The target is an EfeO-type cupredoxin-like domain-containing protein from Actinomycetes: MPSTSGSSAATAKSAAAAKITIKSFAYQVPASVKPGAKITVTNADNVNHTVTSDTAGLFNAVIPSNGGSATITAPTKPGKYPFHCKYHANMHGTLVVS

The starting binder is a 122-residue nanobody: QVQLVESGGGLVQPGGSLRLSCAASGFTISDYIMTWVRQAPGKGPEWIADIYRDKTTYRDDSTKGRFTISRDNAKNTLYLQMTSLKPEDTALYYCTADEYDKETYKIIREYRGPGTQVTVSS

Here is the predicted structure of the unmutated complex.
Amino acid sequence: MPSTSGSSAATAKSAAAAKITIKSFAYQVPASVKPGAKITVTNADNVNHTVTSDTAGLFNAVIPSNGGSATITAPTKPGKYPFHCKYHANMHGTLVVS
Amino acid sequence: QVQLVESGGGLVQPGGSLRLSCAASGFTISDYIMTWVRQAPGKGPEWIADIYRDKTTYRDDSTKGRFTISRDNAKNTLYLQMTSLKPEDTALYYCTADEYDKETYKIIREYRGPGTQVTVSS
Repeated sequence: MPSTSGSSAATAKSAAAAKITIKSFAYQVPASVKPGAKITVTNADNVNHTVTSDTAGLFNAVIPSNGGSATITAPTKPGKYPFHCKYHANMHGTLVVS
Repeated sequence: QVQLVESGGGLVQPGGSLRLSCAASGFTISDYIMTWVRQAPGKGPEWIADIYRDKTTYRDDSTKGRFTISRDNAKNTLYLQMTSLKPEDTALYYCTADEYDKETYKIIREYRGPGTQVTVSS
């Protein structure tokens, strides 16, 4: 009689959701994220920001002010993906997919 | 047909004032993040201010002290009132509109006008 725990092992451990935090006009970016990961971006500033990939079309979301949030999906190909805020020229970050 | 058409630029002496207009058609500007951006020759674009719902944001306190972004929803028009103009303010000024998904906040369309030239010179 098969008494296997294989499906229990497939129950995902709670992976911490990947998160980018925007505070004081700067991105706080995790060291890396998995391909295709859902990334929650939160904005503690009192102004709107975006997370906009430097390579067009990978991700582009507005993150509302005052604790607002939005979700982006990481690219599926491993690599480094620079991004910026389209509203604030000196805000840059790099998303590492590995 | 979506259009953004800027007007109100021109030649002005240092210390002067201008009001730029950005008339929108084909969409309702109150539903969009509306932005003023400028670009001087040989430089990258520089964001100045935006208005989203009834909240406004400026590049910095110096900009807020001299420039005012506003909109008139009845005329579907965005404005930038500029005062105390300096030669450094010389640039092509254009407006943008970001259409976003209200549930995910993904920016799904970006519109931009051709711009209006502002030249501050004696």

The site combines an exposed strand of the target, Asn60 to Val62, with nearby Pro64 and Ala70 and the loops carrying Val47 and Lys86 to His88. Numbering is sequential along each chain and follows no antibody scheme. The binder's CDR3 pairs with that strand through the backbones of Tyr105 and Ile107, while its Asp98 and Glu110 form salt bridges to target Lys86. Binder Ile33 and Tyr100 gather around target Val62, and framework Trp47 lies against target Tyr87 and His88. All structures and outcomes here are computed, and none is confirmed by experiment. Each round edits the baseline, meaning the best design so far.

We begin with D98W in CDR3, replacing the aspartate that pairs with target Lys86 and hydrogen-bonds to target Tyr87. Upon this edit, the complex is predicted to form far less readily. No reliable pose emerges, plausibly because a bulky, neutral indole cannot stand in for a small carboxylate beside a lysine.

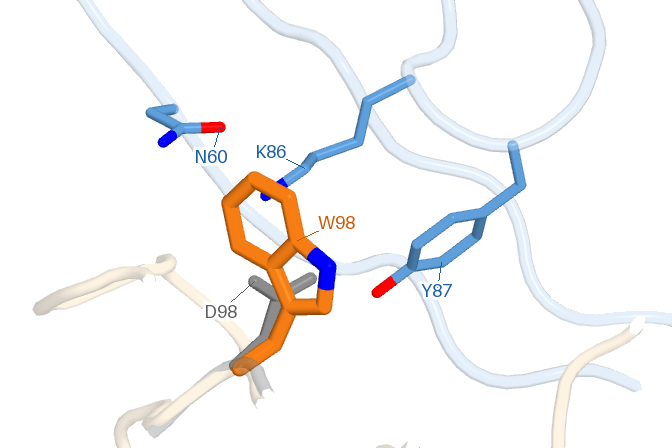
D98W is laid onto the baseline pose, with the old side chain in gray, the new one in orange, and target Asn60, Lys86 and Tyr87 in blue. Only one of the repeated predictions is pictured each time, with dashes for its possible hydrogen bonds; some don't hold up in repeat predictions, and the text doesn't count them.

Next comes I33Y in CDR1, where isoleucine rests against target Val62 and Tyr87. Edited this way, the binder is expected to bind less strongly. Its placement becomes uncertain, and I suspect that a long ring with a polar tip fits this hydrophobic contact poorly.

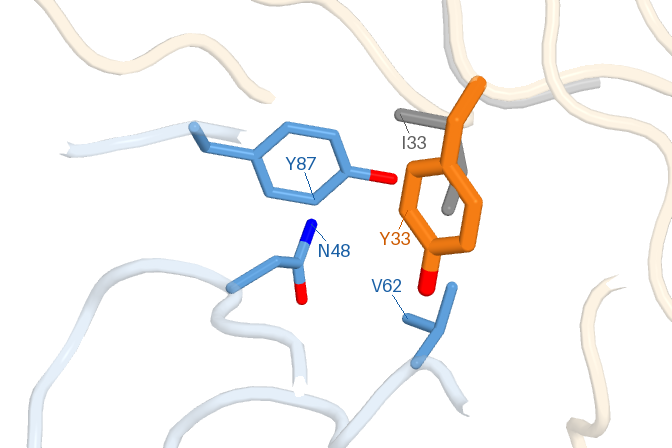
I33Y is shown with target Asn48, Val62 and Tyr87.

D98E lengthens the acid that engages target Lys86 and Tyr87 by one methylene. With it, the binder likely ranks far below the baseline. The pose is unreliable even though the charge is preserved. Taken with the tryptophan result, this suggests that the position needs aspartate's short reach, and that charge alone is insufficient.

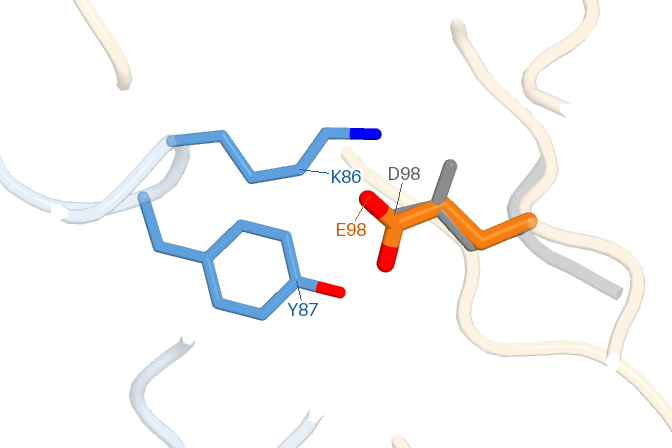
D98E is laid onto the baseline pose beside target Lys86 and Tyr87.

I33F puts a plain aromatic ring where isoleucine meets target Val62 and Tyr87. The modeled complex suggests that binding is about unchanged, and the baseline keeps isoleucine. The ring stays against Tyr87 and trades Val62 for target Asn48, perhaps an even exchange.

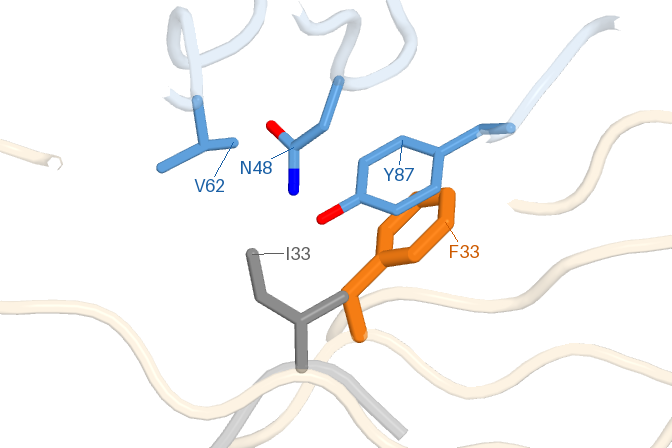
I33F is shown with target Asn48, Val62 and Tyr87.

Y105V changes the CDR3 tyrosine that lies across target Val62, Pro64 and Ala70 and shares a backbone hydrogen bond with Val62. The predicted complex forms far less readily and has no dependable pose. Valine could in principle make the same backbone bond, but it probably covers too little of the surface that the ring spans.

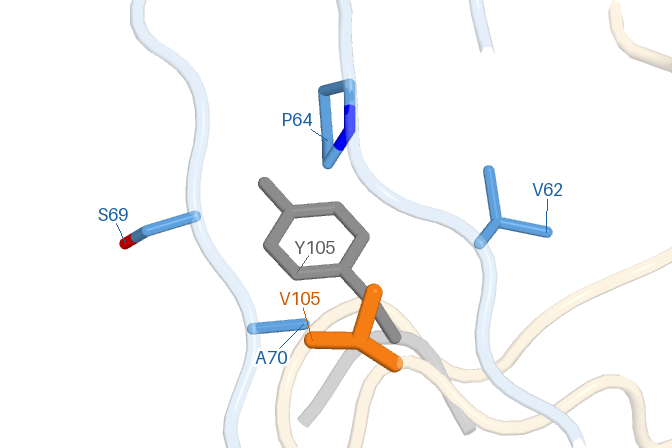
Y105V is shown with target Val62, Pro64, Ser69 and Ala70.

Y105I tries a somewhat larger aliphatic residue in place of that ring over target Val62, Pro64 and Ala70. This binder is expected to bind far less strongly. Again it cannot be placed with confidence, so hydrophobicity alone seems insufficient, and short, beta-branched side chains may lack the necessary reach.

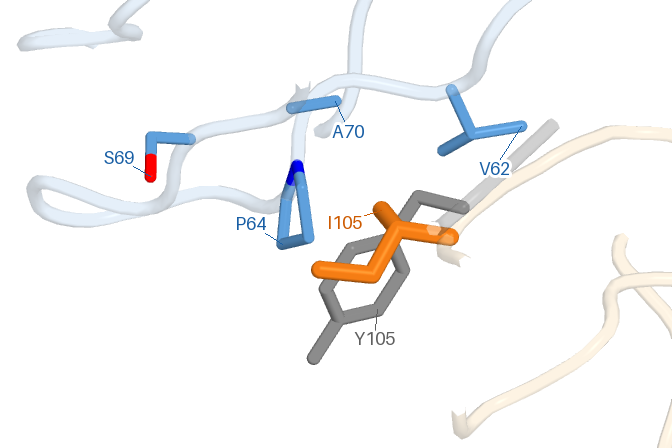
Y105I is shown with target Val62, Pro64, Ser69 and Ala70.

Next door, T104I replaces a threonine that only grazes target Ala70 and Thr71. With this edit, the design likely ranks far below the baseline. There is no trustworthy pose, and such faint original contacts do not explain the result. The threonine may help shape the CDR3 loop.

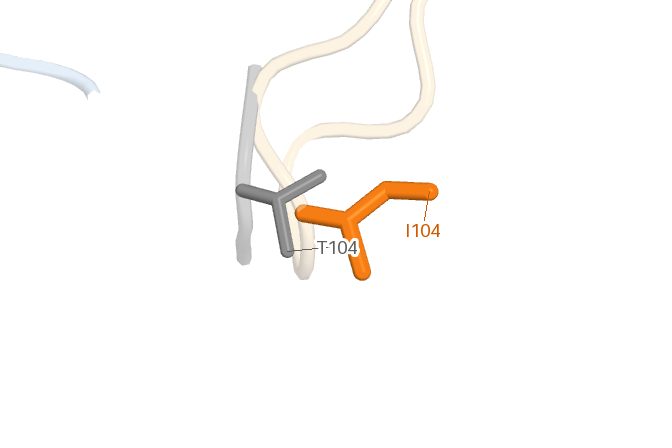
T104I is shown with no target residue near enough to draw.

Y100L exchanges another CDR3 tyrosine, which leans on target Val62, for leucine. The modeled complex suggests that this tightens binding, and Y100L enters the baseline. Leucine keeps the Val62 contact, while binder Tyr105 loses its packing against that valine but retains its backbone bond. A compact aliphatic group may fit the valine better, though the contacts alone do not account for the gain.

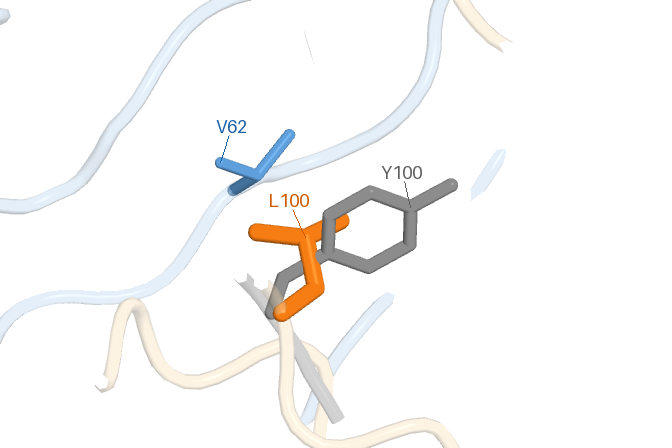
Y100L is shown with target Val62.

Y105R replaces the tyrosine that now covers target Pro64 and Ala70 while bonding to the Val62 backbone. Upon this edit, the complex is predicted to form less readily. Arginine preserves all those contacts, so its long side chain may supply the reach that valine and isoleucine lack. A flat, rigid ring presumably still suits the proline better.

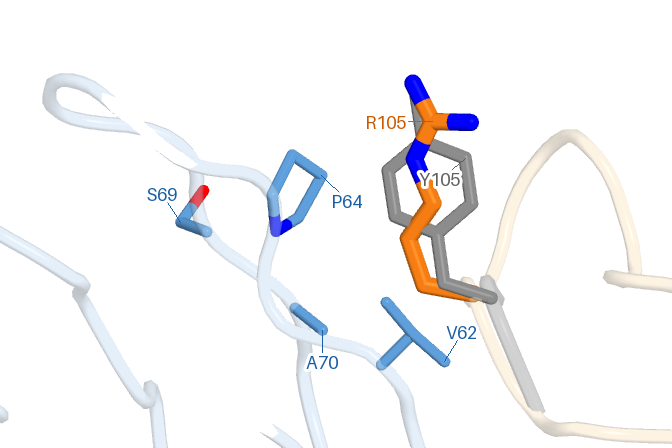
Y105R is shown with target Val62, Pro64, Ser69 and Ala70.

I107T alters the other strand-pairing residue of CDR3, which touches target Asn60 and Val62 and makes a backbone hydrogen bond with Asn60. The edited binder is expected to bind far less strongly. Its pose is unresolved. Threonine keeps the beta branch but is smaller and more polar, which points to a need for hydrophobic bulk beside the paired backbones.

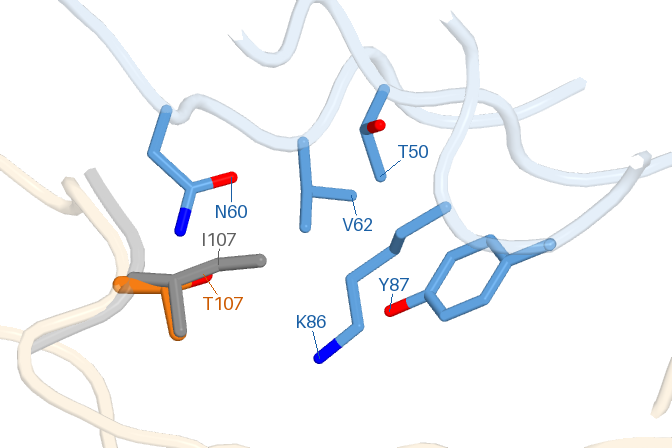
I107T is laid onto the baseline pose among target Thr50, Asn60, Val62, Lys86 and Tyr87.

I33L moves the branch point of the CDR1 isoleucine, which in this baseline contacts only target Val62. With leucine, the binder likely ranks above the baseline, and the edit is carried forward alongside Y100L. Leu33 reaches both Val62 and Tyr87 of the target. Since the two residues are isomers, the gain probably comes from a shape that better spans those side chains.

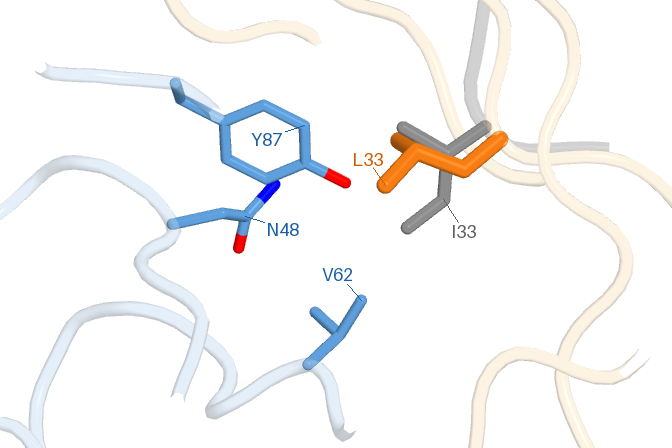
I33L is shown with target Asn48, Val62 and Tyr87.

In CDR2, T57F replaces a threonine that lightly brushes target Asn46, Asn48 and Ser65. The model suggests that this greatly loosens binding. It offers no reliable pose to inspect, but there may be too little room for a phenyl ring against these polar loops.

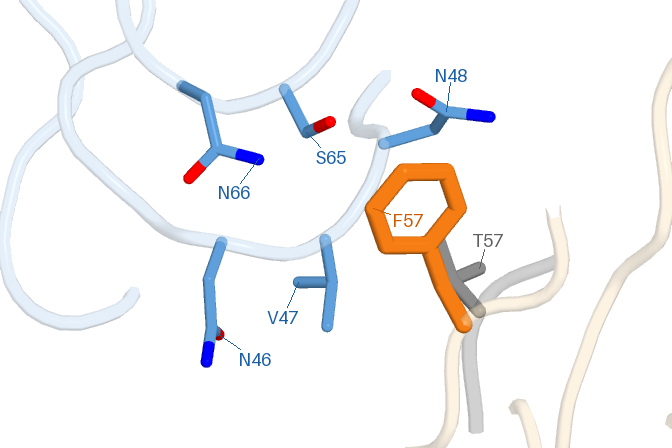
T57F is shown with target Asn46, Val47, Asn48, Ser65 and Asn66.

L33V shortens the leucine bridging target Val62 and Tyr87. After this edit, the complex is predicted to form far less readily. Valine still touches both residues, but binder Glu110 loses a hydrogen bond to target Asn60. The smaller side chain may fill the space less fully and let the interface shift.

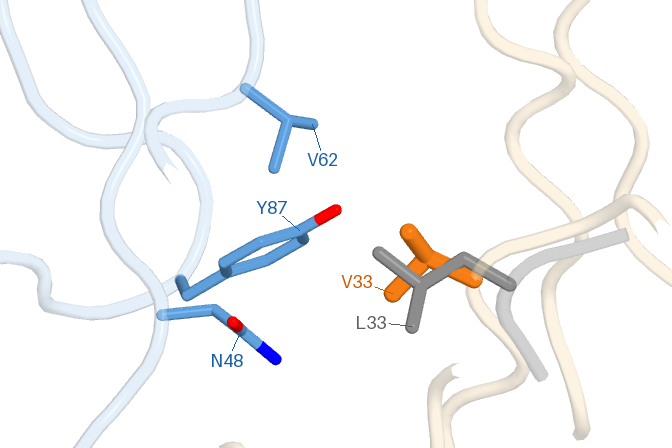
L33V is shown with target Asn48, Val62 and Tyr87.

L33Y puts tyrosine in place of the same leucine between target Val62 and Tyr87. This version is expected to bind far less strongly. Yet it keeps both contacts and adds a hydrogen bond to target Asn48, while binder Thr104 gains a backbone bond to target Thr71. The contacts do not explain the loss; the cost of accommodating the ring and desolvating its hydroxyl may outweigh the new bonds.

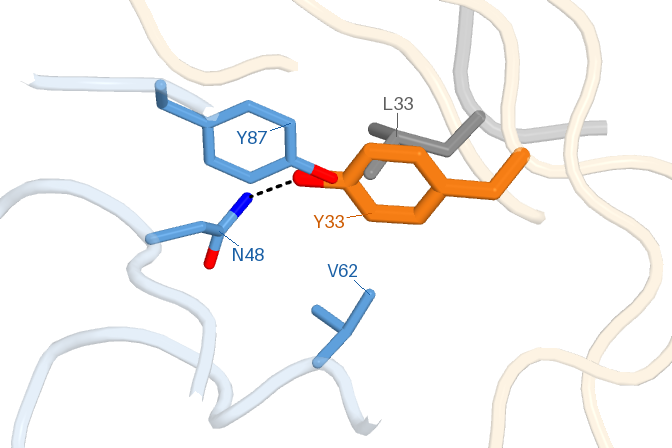
L33Y is shown with target Asn48, Val62 and Tyr87.

Y52W changes a CDR2 tyrosine that has no consistent contact with the target. With tryptophan, the binder likely ranks far above the baseline, so Y52W joins Y100L and I33L. Trp52 lies against target Val62 and Pro64. The larger indole apparently reaches a nonpolar surface that tyrosine misses, extending the hydrophobic cluster around the valine.

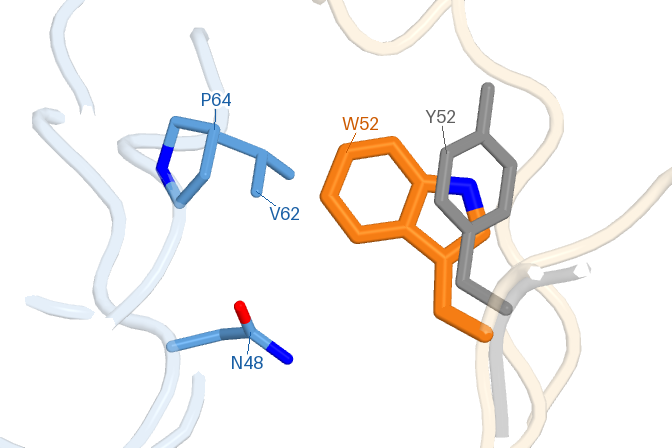
Y52W is shown with target Asn48, Val62 and Pro64.

On this new baseline, L33F swaps the leucine touching target Val62 and Tyr87 for phenylalanine. The modeled complex suggests looser binding. The ring holds both contacts and adds target Asn48, but binder Trp52 loses target Pro64, and binder Asp98 loses its hydrogen bond to Tyr87. The extra bulk seems to disturb useful interactions on either side.

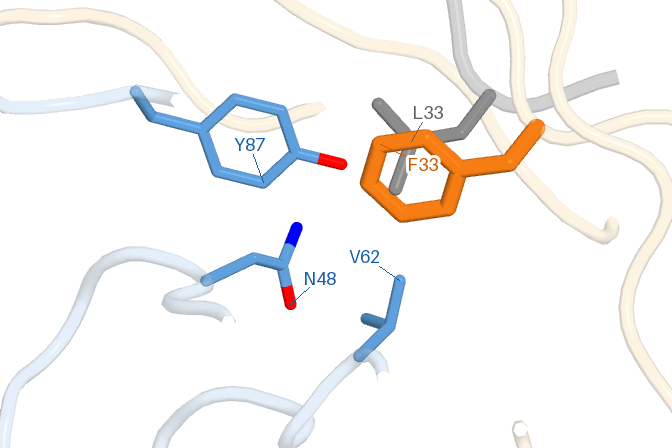
L33F is shown with target Asn48, Val62 and Tyr87.

T57V turns a hydroxyl into a methyl on the CDR2 threonine, which now rests against target Val47. Upon this edit, the complex is predicted to form less readily. Valine makes the same contact, so the cause is not evident. The hydroxyl may suit these polar surroundings, which would also fit the phenylalanine result.

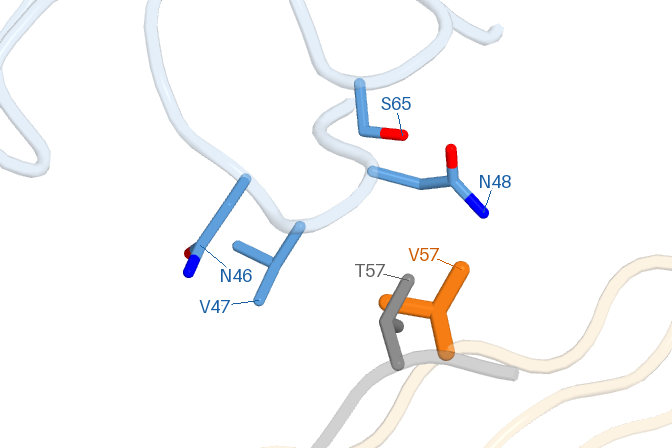
T57V is shown with target Asn46, Val47, Asn48 and Ser65.

I107H brings an imidazole to where isoleucine contacts target Asn60 and Val62 and pairs with the Asn60 backbone. So edited, the binder is expected to bind far less strongly. As with threonine, no convincing pose remains, consistent with a position that needs a nonpolar, aliphatic side chain.

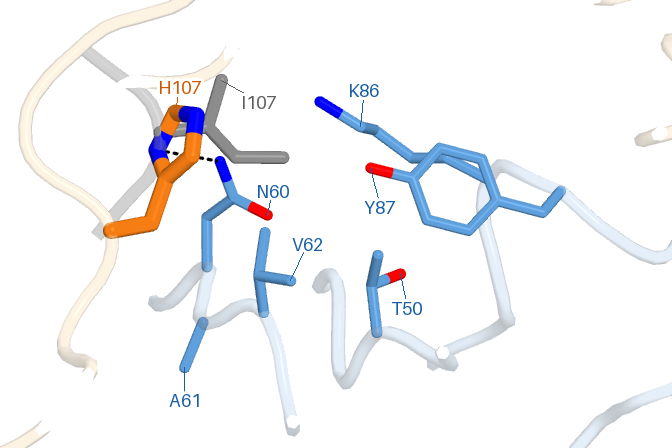
I107H is shown with target Thr50, Asn60, Ala61, Val62, Lys86 and Tyr87.

The best design overall carries I33L, Y52W and Y100L. Its interface is confidently modeled, and it is predicted to bind far better than the starting nanobody. Its sequence is: QVQLVESGGGLVQPGGSLRLSCAASGFTISDYLMTWVRQAPGKGPEWIADIWRDKTTYRDDSTKGRFTISRDNAKNTLYLQMTSLKPEDTALYYCTADELDKETYKIIREYRGPGTQVTVSS

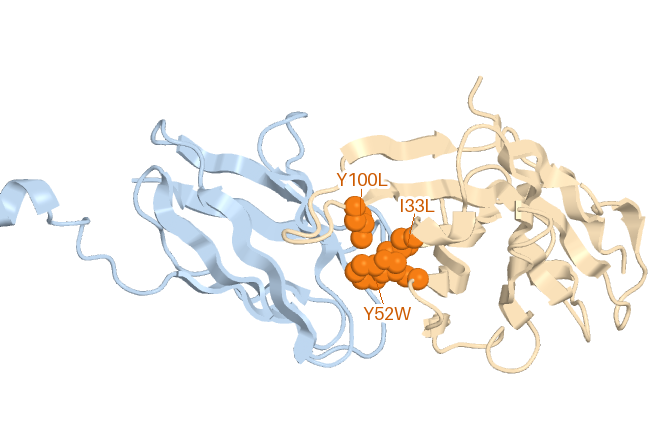
The final complex has the target in pale blue and the binder in pale orange, with the side chains that differ from the start as orange spheres.

For this target, the predictions favor a binder that surrounds target Val62 with well-fitted hydrophobic side chains: leucines at 33 and 100, isoleucine at 107, and a tryptophan at 52 that also reaches target Pro64. They favor CDR3 backbone pairing through positions 105 and 107, with tyrosine at 105 covering target Pro64 and Ala70. On the polar side, they favor aspartate at 98 to meet target Lys86 and Tyr87. The final model also has binder Glu110 paired with target Lys86, binder Asp50 hydrogen-bonded to target Asn48, and binder Trp47 against target Val47, Tyr87 and His88, though no edit tests those binder positions.

The predictions argue against enlarging the binder's Asp98, even with its charge intact, and against short branched residues at 105 or polar ones at 107. At 33, both valine and aromatic rings fall short of leucine, even when the rings add contacts. The threonines at 57 and 104 are best kept, since the hydrophobic replacements tried there all weaken predicted binding.